# Reading a nanobody interface on a helix-turn-helix protein

The surface covered by this nanobody (VHH) was a mostly helical face of a helix-turn-helix domain-containing protein from Lactobacillales, mixing charged and hydrophobic side chains with a short loop. All structures and binding changes here came from computation, not from experiment.

Target: MKELIDLVIDAKAGNEEAMLELLQRFEPLFLKEATRCGQLDLDCLQELREHFIEHIYKYEIRCNCIE

Starting binder: EVQLVESGGGLVQAGGSLRLSCAASGFTGRIILMTWYRQAPGKEREWVAAIFSSGSTAYADSVKGRFTISRDNSKNTVYLQMNSLKPEDTAVYYCNVHNLSTSGRLGFYWGQGTQVTVSS

In silico complex, binder last:
Amino acid sequence: MKELIDLVIDAKAGNEEAMLELLQRFEPLFLKEATRCGQLDLDCLQELREHFIEHIYKYEIRCNCIE
Amino acid sequence: EVQLVESGGGLVQAGGSLRLSCAASGFTGRIILMTWYRQAPGKEREWVAAIFSSGSTAYADSVKGRFTISRDNSKNTVYLQMNSLKPEDTAVYYCNVHNLSTSGRLGFYWGQGTQVTVSS
């Protein structure tokens, strides 16, 4: 299993499999964040995925433990 | 069917400018990201610039301040304005598009590439 930073580097370089792995790793978090009162908000889920991809391209390492 | 058609490449002297275009057609969903990559002979493909559905942009450090990515939503076309060109910018430039379905399925599409040659 690649380290998270290696996946980010590969995804930015155009590696589709690396981007898919990142999305899959964070899917449980996206589902949790997009669920309200036991109901999944599909528009929110899609926005979280899209914003995550945007963040990958703008990502800088300054994290002390969190994104 | 999905098609990406790049244009605008060519031969230019150092210090000159070129404008690349990538026309996207055949998409039935939302395009969430349009990007430019480049690859020089014998080198790895390198990311150049991206424009997101939000309108936000990002650039590789090597092109910051010289290249500008922009989008014409009425034409589904992305542009890369390249100024102050250097011989090191010589490469085949590729347009790339991400489509992300509501089920999380990632679509990843490449154009054929357009040659940019910068002479000294």

Numbering runs sequentially along each chain, without an antibody scheme. Replacements always refer to the binder.

At the start, CDR1 lay against target E50 and Y57, CDR2 against E54, Y57 and K58, and CDR3 against E16, M19, Q46 and R49. The framework met the target around the G14 loop. Each mutant was built on the current lead, initially this starting binder.

## 1. L33->A + H98->N + T102->E

Summary for L33->A + H98->N + T102->E: a predicted improvement. In CDR3, H98 had only grazed target M19 and Y57, whereas N98 packed against Y57 and hydrogen-bonded to it. The smaller A33 in CDR1 still touched that tyrosine, and E102 stayed peripheral. Binder L100 gained packing on target E50 and I53, although its backbone bond to Q46 and the bond from binder Y37 to Y57 disappeared. Credit could not be divided here, and all three replacements entered the current lead.

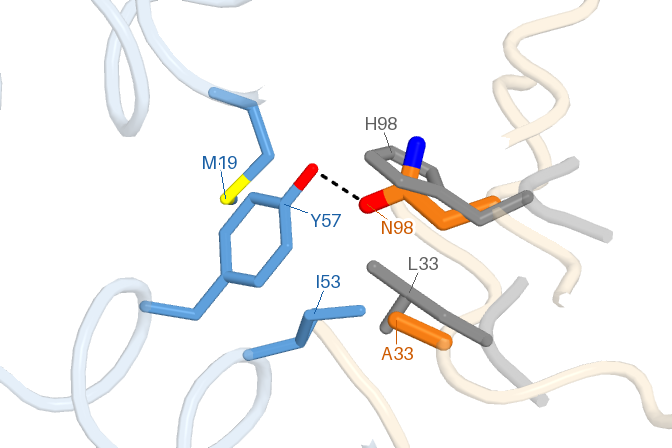
H98->N and L33->A near target M19, I53 and Y57, with old side chains gray, new ones orange and target residues blue. Here and below, any dashes link polar atoms that lie close in one sampled model; some don't hold up in repeat predictions, and the text doesn't count them.

## 2. L100->D

Against the current lead, L100->D likely lost on predicted binding. The CDR3 leucine had rested on target Q46, R49, E50 and I53; aspartate merely brushed Q46. Binder N98 also lost hold of Y57, and S101 of Q46. A short, charged side chain probably could not cover I53 and the aliphatic stems of its neighbours.

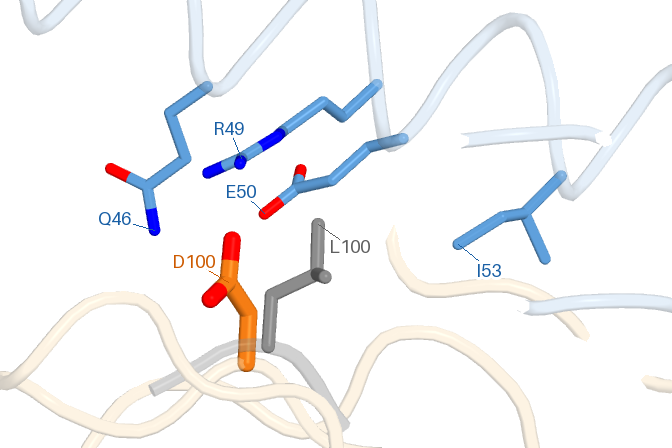
L100->D with target Q46, R49, E50 and I53.

## 3. I32->L + G104->A

With I32->L + G104->A, predicted affinity fell. L32 in CDR1 kept isoleucine's contacts with target E50 and I53, and A104 in CDR3 hardly reached R49. Yet binder L100 came away from E50 and I53, and N98 stopped packing on Y57. Even conservative replacements may disturb their neighbours.

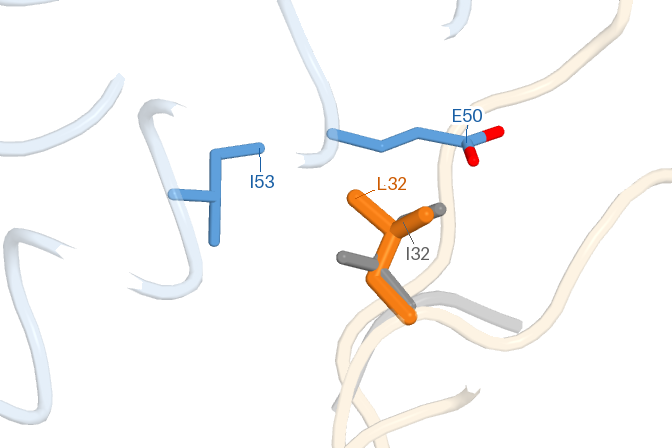
I32->L beside target E50 and I53.

## 4. F52->I + S101->K + G104->L

The prediction for F52->I + S101->K + G104->L was a setback. In CDR2, I52 kept target E54 and K58 but lost Y57, while binder S54 and S56 lost their hydrogen bonds. K101 gave up the backbone bond to target Q46. Gains, including L104 packing on L23 and R49, apparently did not compensate.

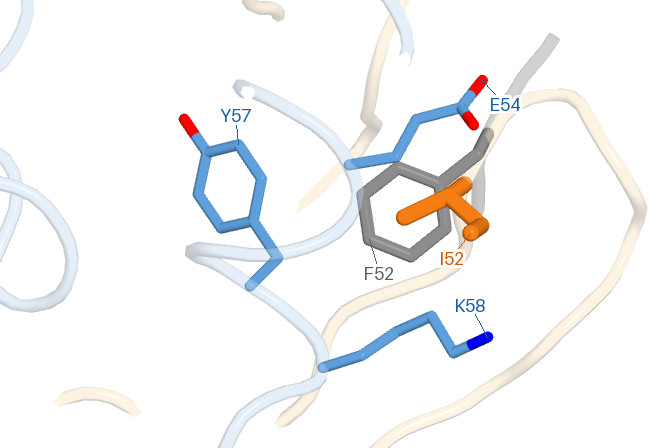
F52->I facing target E54, Y57 and K58.

## 5. F52->N + L100->E + L106->N

F52->N + L100->E + L106->N was predicted to lose heavily to the current lead. No reliable complex emerged, so the new contacts were unknown. F52 had covered target Y57, L100 had covered I53, and L106 in CDR3 had covered M19, L20 and L23. Making all three polar plausibly removed much of the hydrophobic contact.

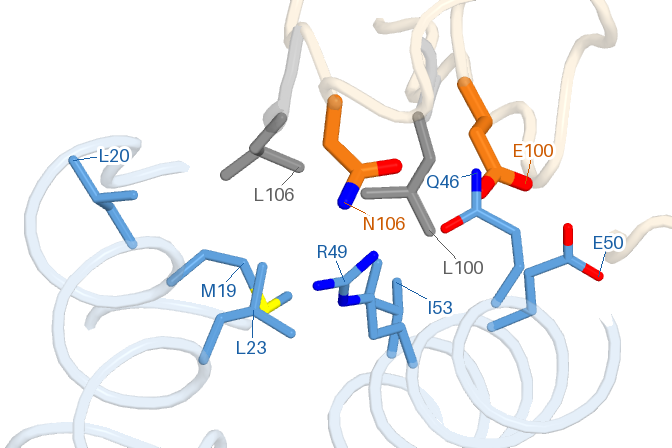
L106->N and L100->E laid onto the earlier pose, near target M19, L20, L23, R49 and I53.

## 6. S56->F

After S56->F, computed affinity dropped sharply. The CDR2 serine had hydrogen-bonded to target E54 and K58, and the mutant could not be placed with confidence. A phenyl ring cannot make those bonds and may also have been too bulky.

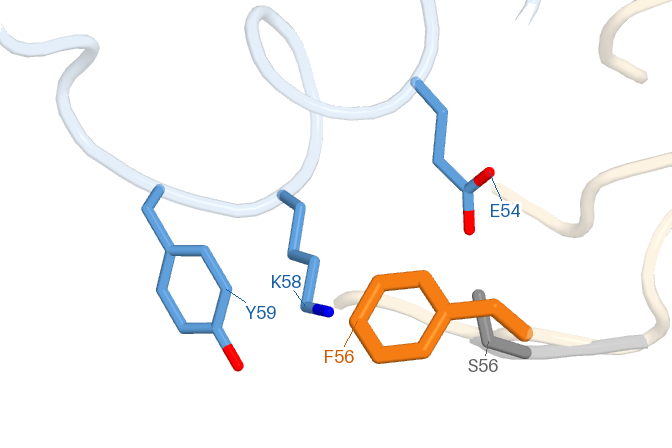
S56->F near target E54, K58 and Y59.

## 7. N99->T

Summary for N99->T: an improvement in modelled binding. Neither side chain at this CDR3 position touched the target steadily, and binder R30 even lost its packing on E50. The contacts did not explain the gain, though an effect on loop shape was conceivable. T99 joined the current lead.

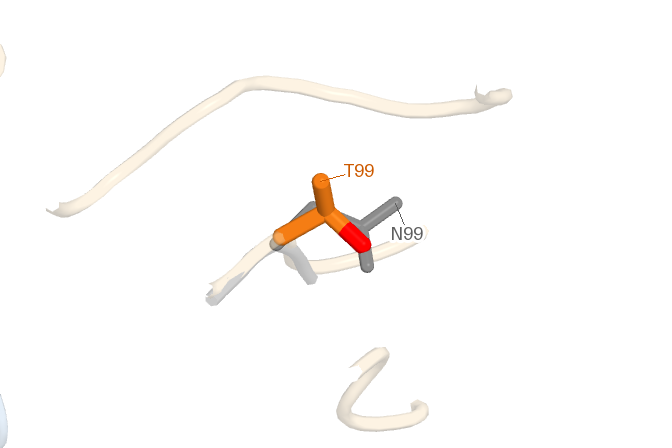
N99->T, with no target residue close enough to draw.

## 8. S101->N + G104->L

Compared with the current lead, S101->N + G104->L was predicted to bind less well. L104 again reached target L23 and R49, and binder E102 gained a backbone bond to R49. However, N101 lacked serine's backbone bond to Q46, and N98 no longer packed on Y57. The added bulk may have shifted CDR3.

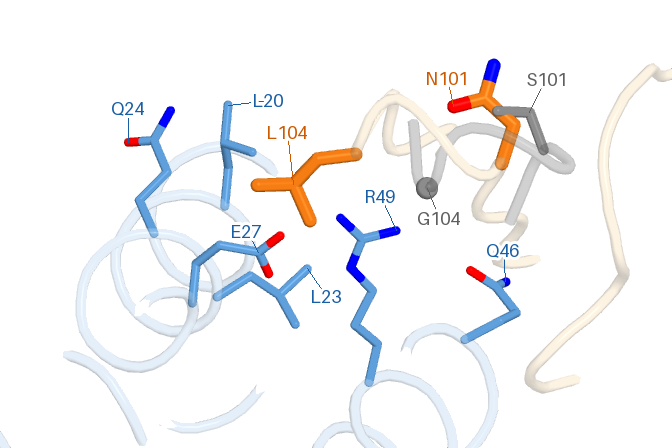
G104->L and S101->N near target L23, Q46 and R49.

## 9. N98->P + L106->M

N98->P + L106->M lowered predicted affinity greatly. M106 kept leucine's contacts and added target I53. P98 still packed on Y57 but lost the hydrogen bond, and binder A33 lost contact with that ring. Proline, which has no polar side-chain group and constrains the backbone, was the likelier cause, though it was not tested alone.

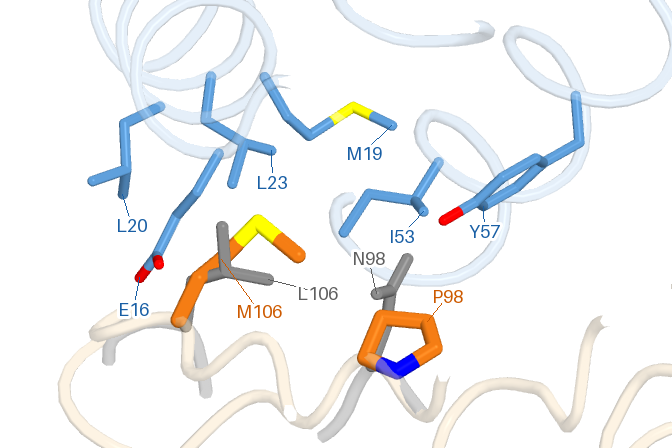
L106->M and N98->P with target M19, L20, L23, I53 and Y57.

## 10. F52->V + L100->I + L106->F

In the model, F52->V + L100->I + L106->F amounted to a setback. V52 retained only target E54, and I100 held R49 and I53 but not Q46 or E50. F106 extended leucine's coverage to I53. Lost reach at positions 52 and 100 may have outweighed that addition.

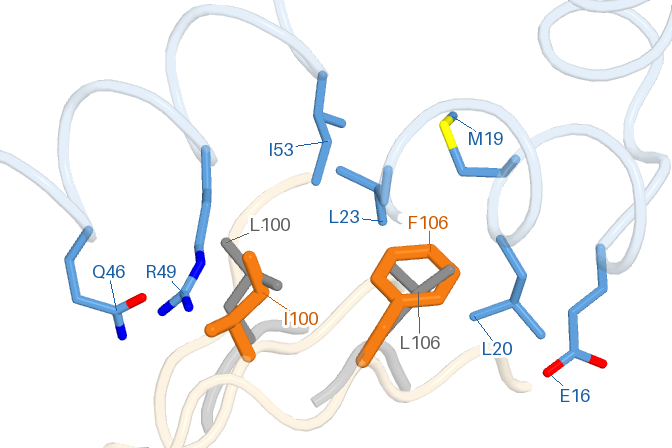
L106->F and L100->I near target M19, L20, L23, R49 and I53.

## 11. S101->Y + F108->Y

Against the current lead, S101->Y + F108->Y was expected to lose by a wide margin. Y101 preserved the backbone bond to target Q46, and Y108 in CDR3 packed on G14 and E16 as phenylalanine had. Binder N98 lost its packing on Y57, but that hardly explained so large a drop.

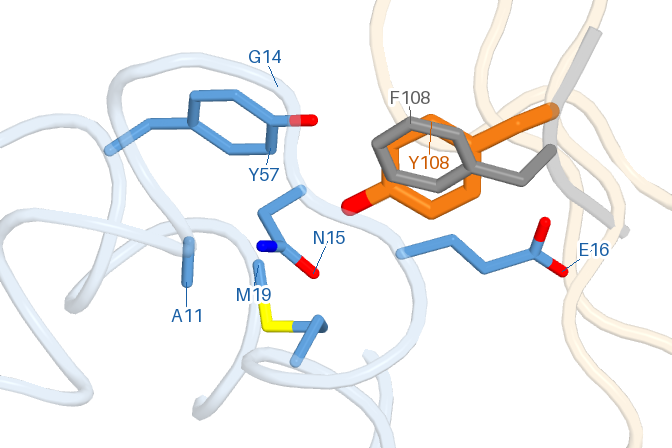
F108->Y beside target G14, E16 and M19.

## 12. A33->Q + F52->I

With A33->Q + F52->I, expected affinity was far lower. Both original residues had packed on target Y57, and no trustworthy binding arrangement was found for the mutant. A longer, polar glutamine may have fitted poorly beside the ring just as phenylalanine's support was withdrawn.

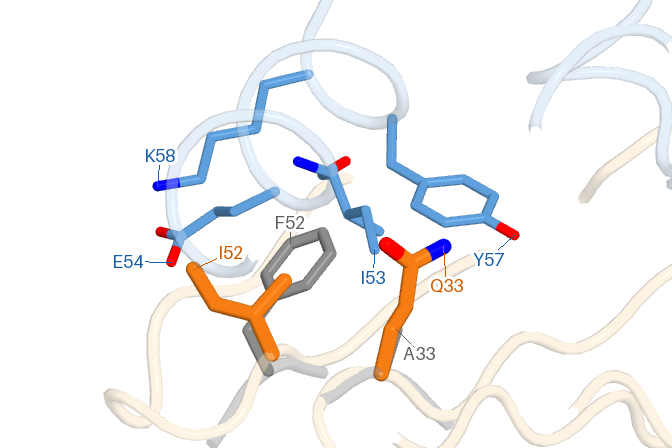
F52->I and A33->Q laid onto the earlier pose, near target I53, E54, Y57 and K58.

## 13. S56->W

Summary for S56->W: a large predicted setback. Like phenylalanine, tryptophan left the docking uncertain. The two single replacements together suggested that a big aromatic ring cannot stand in for a small polar group beside target E54 and K58.

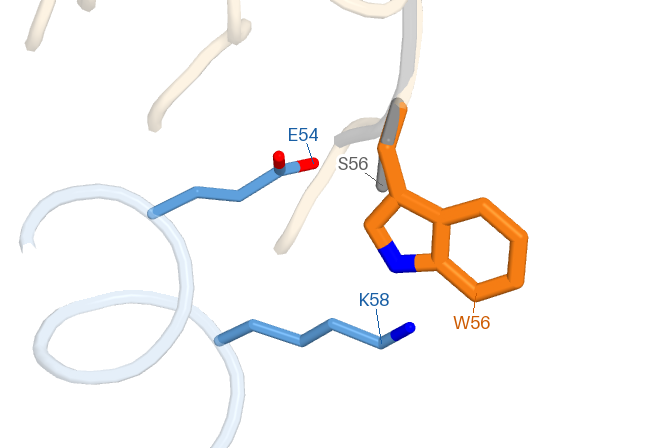
S56->W next to target E54 and K58.

## 14. N98->H

N98->H was predicted to bind far more weakly than the current lead. The restored histidine both packed on target Y57 and hydrogen-bonded to it, and binder Y37 regained its bond there. However, A33 lost Y57 and F108 lost G14, perhaps displaced by the larger ring. This reversal isolated the value of N98 in this background.

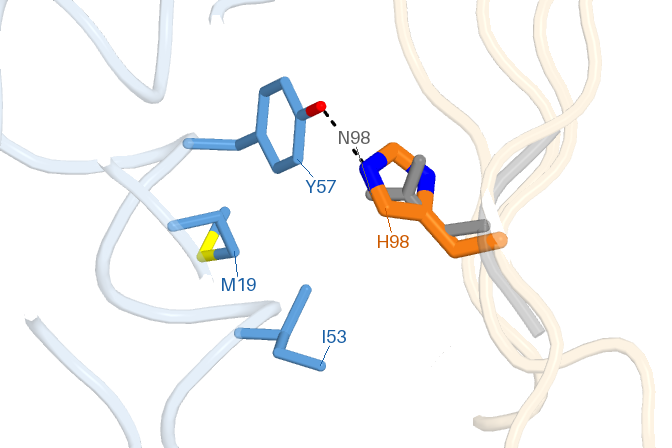
N98->H with target M19, I53 and Y57.

## 15. I32->Y + L106->W + F108->Y

Computed affinity fell steeply with I32->Y + L106->W + F108->Y. W106 left target M19 and L20 for R49 and I53, keeping L23. Y108 took over the vacated pair and bonded to the G14 backbone, while Y32 added R49. Binder A33 lost Y57, F52 lost K58 and S54 lost E54. Despite new hydrogen bonds, the enlarged side chains seemed to unsettle the fit.

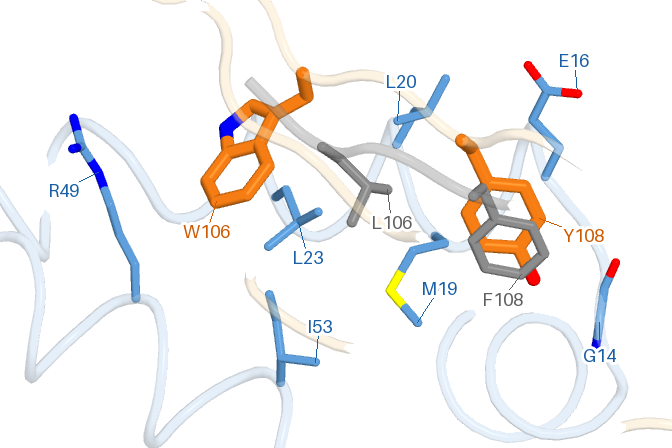
F108->Y and L106->W near target G14, M19, L20, L23, R49 and I53.

## 16. T35->I + L106->F

The prediction for T35->I + L106->F was an improvement. In CDR1, threonine had scarcely reached target Y57, whereas isoleucine packed against it. F106 held M19, L20 and L23 and added I53, as in mutant 10, but now with F52 and L100 intact. Both plausibly extended the hydrophobic contact, and both entered the current lead, their shares unresolved.

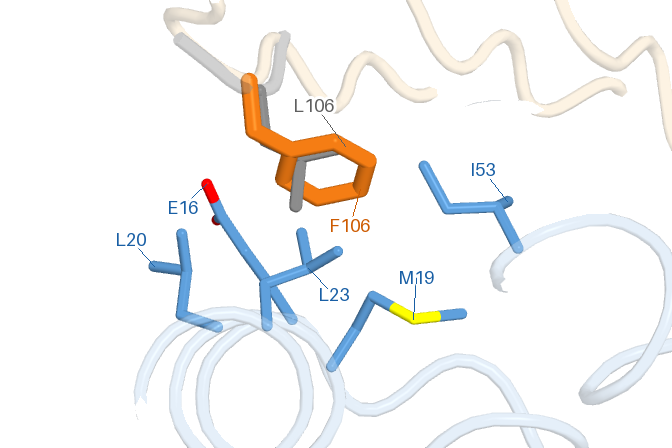
L106->F against target M19, L20, L23 and I53.

## 17. F52->I + S56->D + S103->D

Against the current lead, F52->I + S56->D + S103->D likely tied on modelled binding. I52 lost target Y57, which binder A50 picked up. D56 traded serine's hydrogen bonds for a salt bridge to K58, and binder S53 replaced S54 in bonding to E54. D103 in CDR3 remained marginal. Gains and losses apparently balanced, and the current lead stayed.

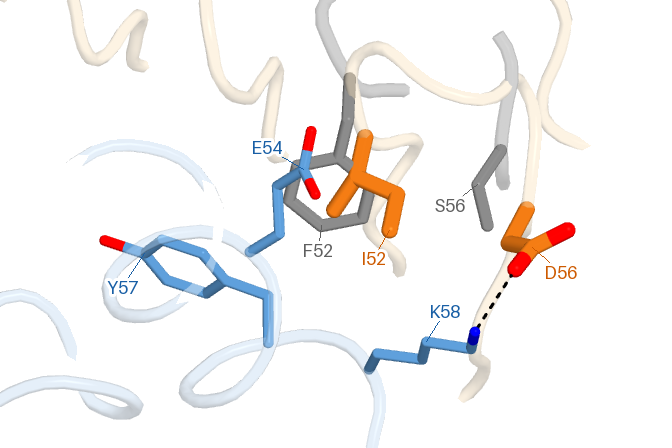
F52->I and S56->D facing target E54, Y57 and K58.

## 18. R30->A + G104->S + F108->Y

R30->A + G104->S + F108->Y reduced predicted affinity. Alanine removed the CDR1 salt bridge to target E50, and binder S101 lost its bond to Q46. New hydrogen bonds from S104 to R49 and from Y108 to the G14 backbone seemingly did not repay those losses.

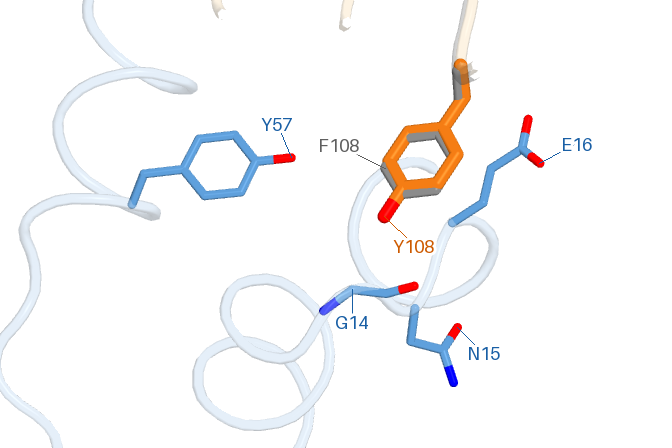
F108->Y beside target G14, N15, E16 and Y57.

## What this target wants from a binder

The best design was mutant 16, carrying L33->A + T35->I + H98->N + N99->T + T102->E + L106->F. It had a confidently modelled interface and was predicted to bind far better than the starting binder.

Final binder: EVQLVESGGGLVQAGGSLRLSCAASGFTGRIIAMIWYRQAPGKEREWVAAIFSSGSTAYADSVKGRFTISRDNSKNTVYLQMNSLKPEDTAVYYCNVNTLSESGRFGFYWGQGTQVTVSS

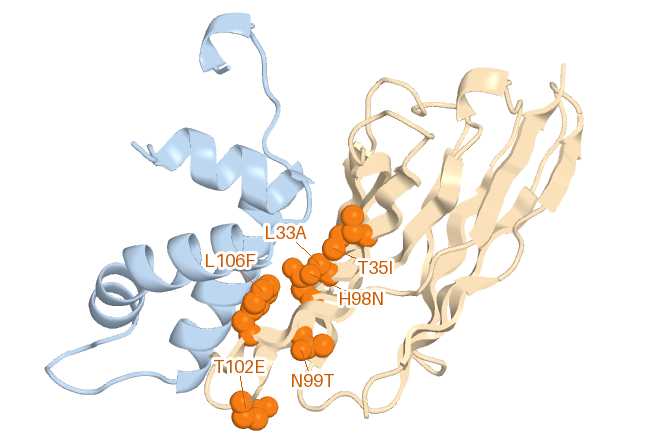
The final complex, target pale blue and binder pale orange, with side chains that differ from the start as orange spheres.

The predictions favored a close fit around target Y57, supplied by binder A33, I35, F52 and N98. Asparagine at 98 clearly outperformed histidine, while only one of the combinations that replaced F52 avoided a loss. Over target M19, L20, L23 and I53, the predictions favored hydrophobic side chains: I32, L100 and F106. T99 helped without steady contact.

Polar partners suited the charged edge, with binder R30 at target E50, S54 at E54, and S56 at E54 and K58. Aspartate at 56 was tolerated in one combination. Framework Y37, R45, W47 and W110 held the region around target G14 but were never varied.

The predictions argued against large aromatics at binder position 56 and acidic residues at 100. Every mutant that replaced I32, S101 or G104, or put tyrosine at 108, also fared worse, although none isolated those replacements. New contacts were most promising when the existing packing around target Y57 and I53 survived.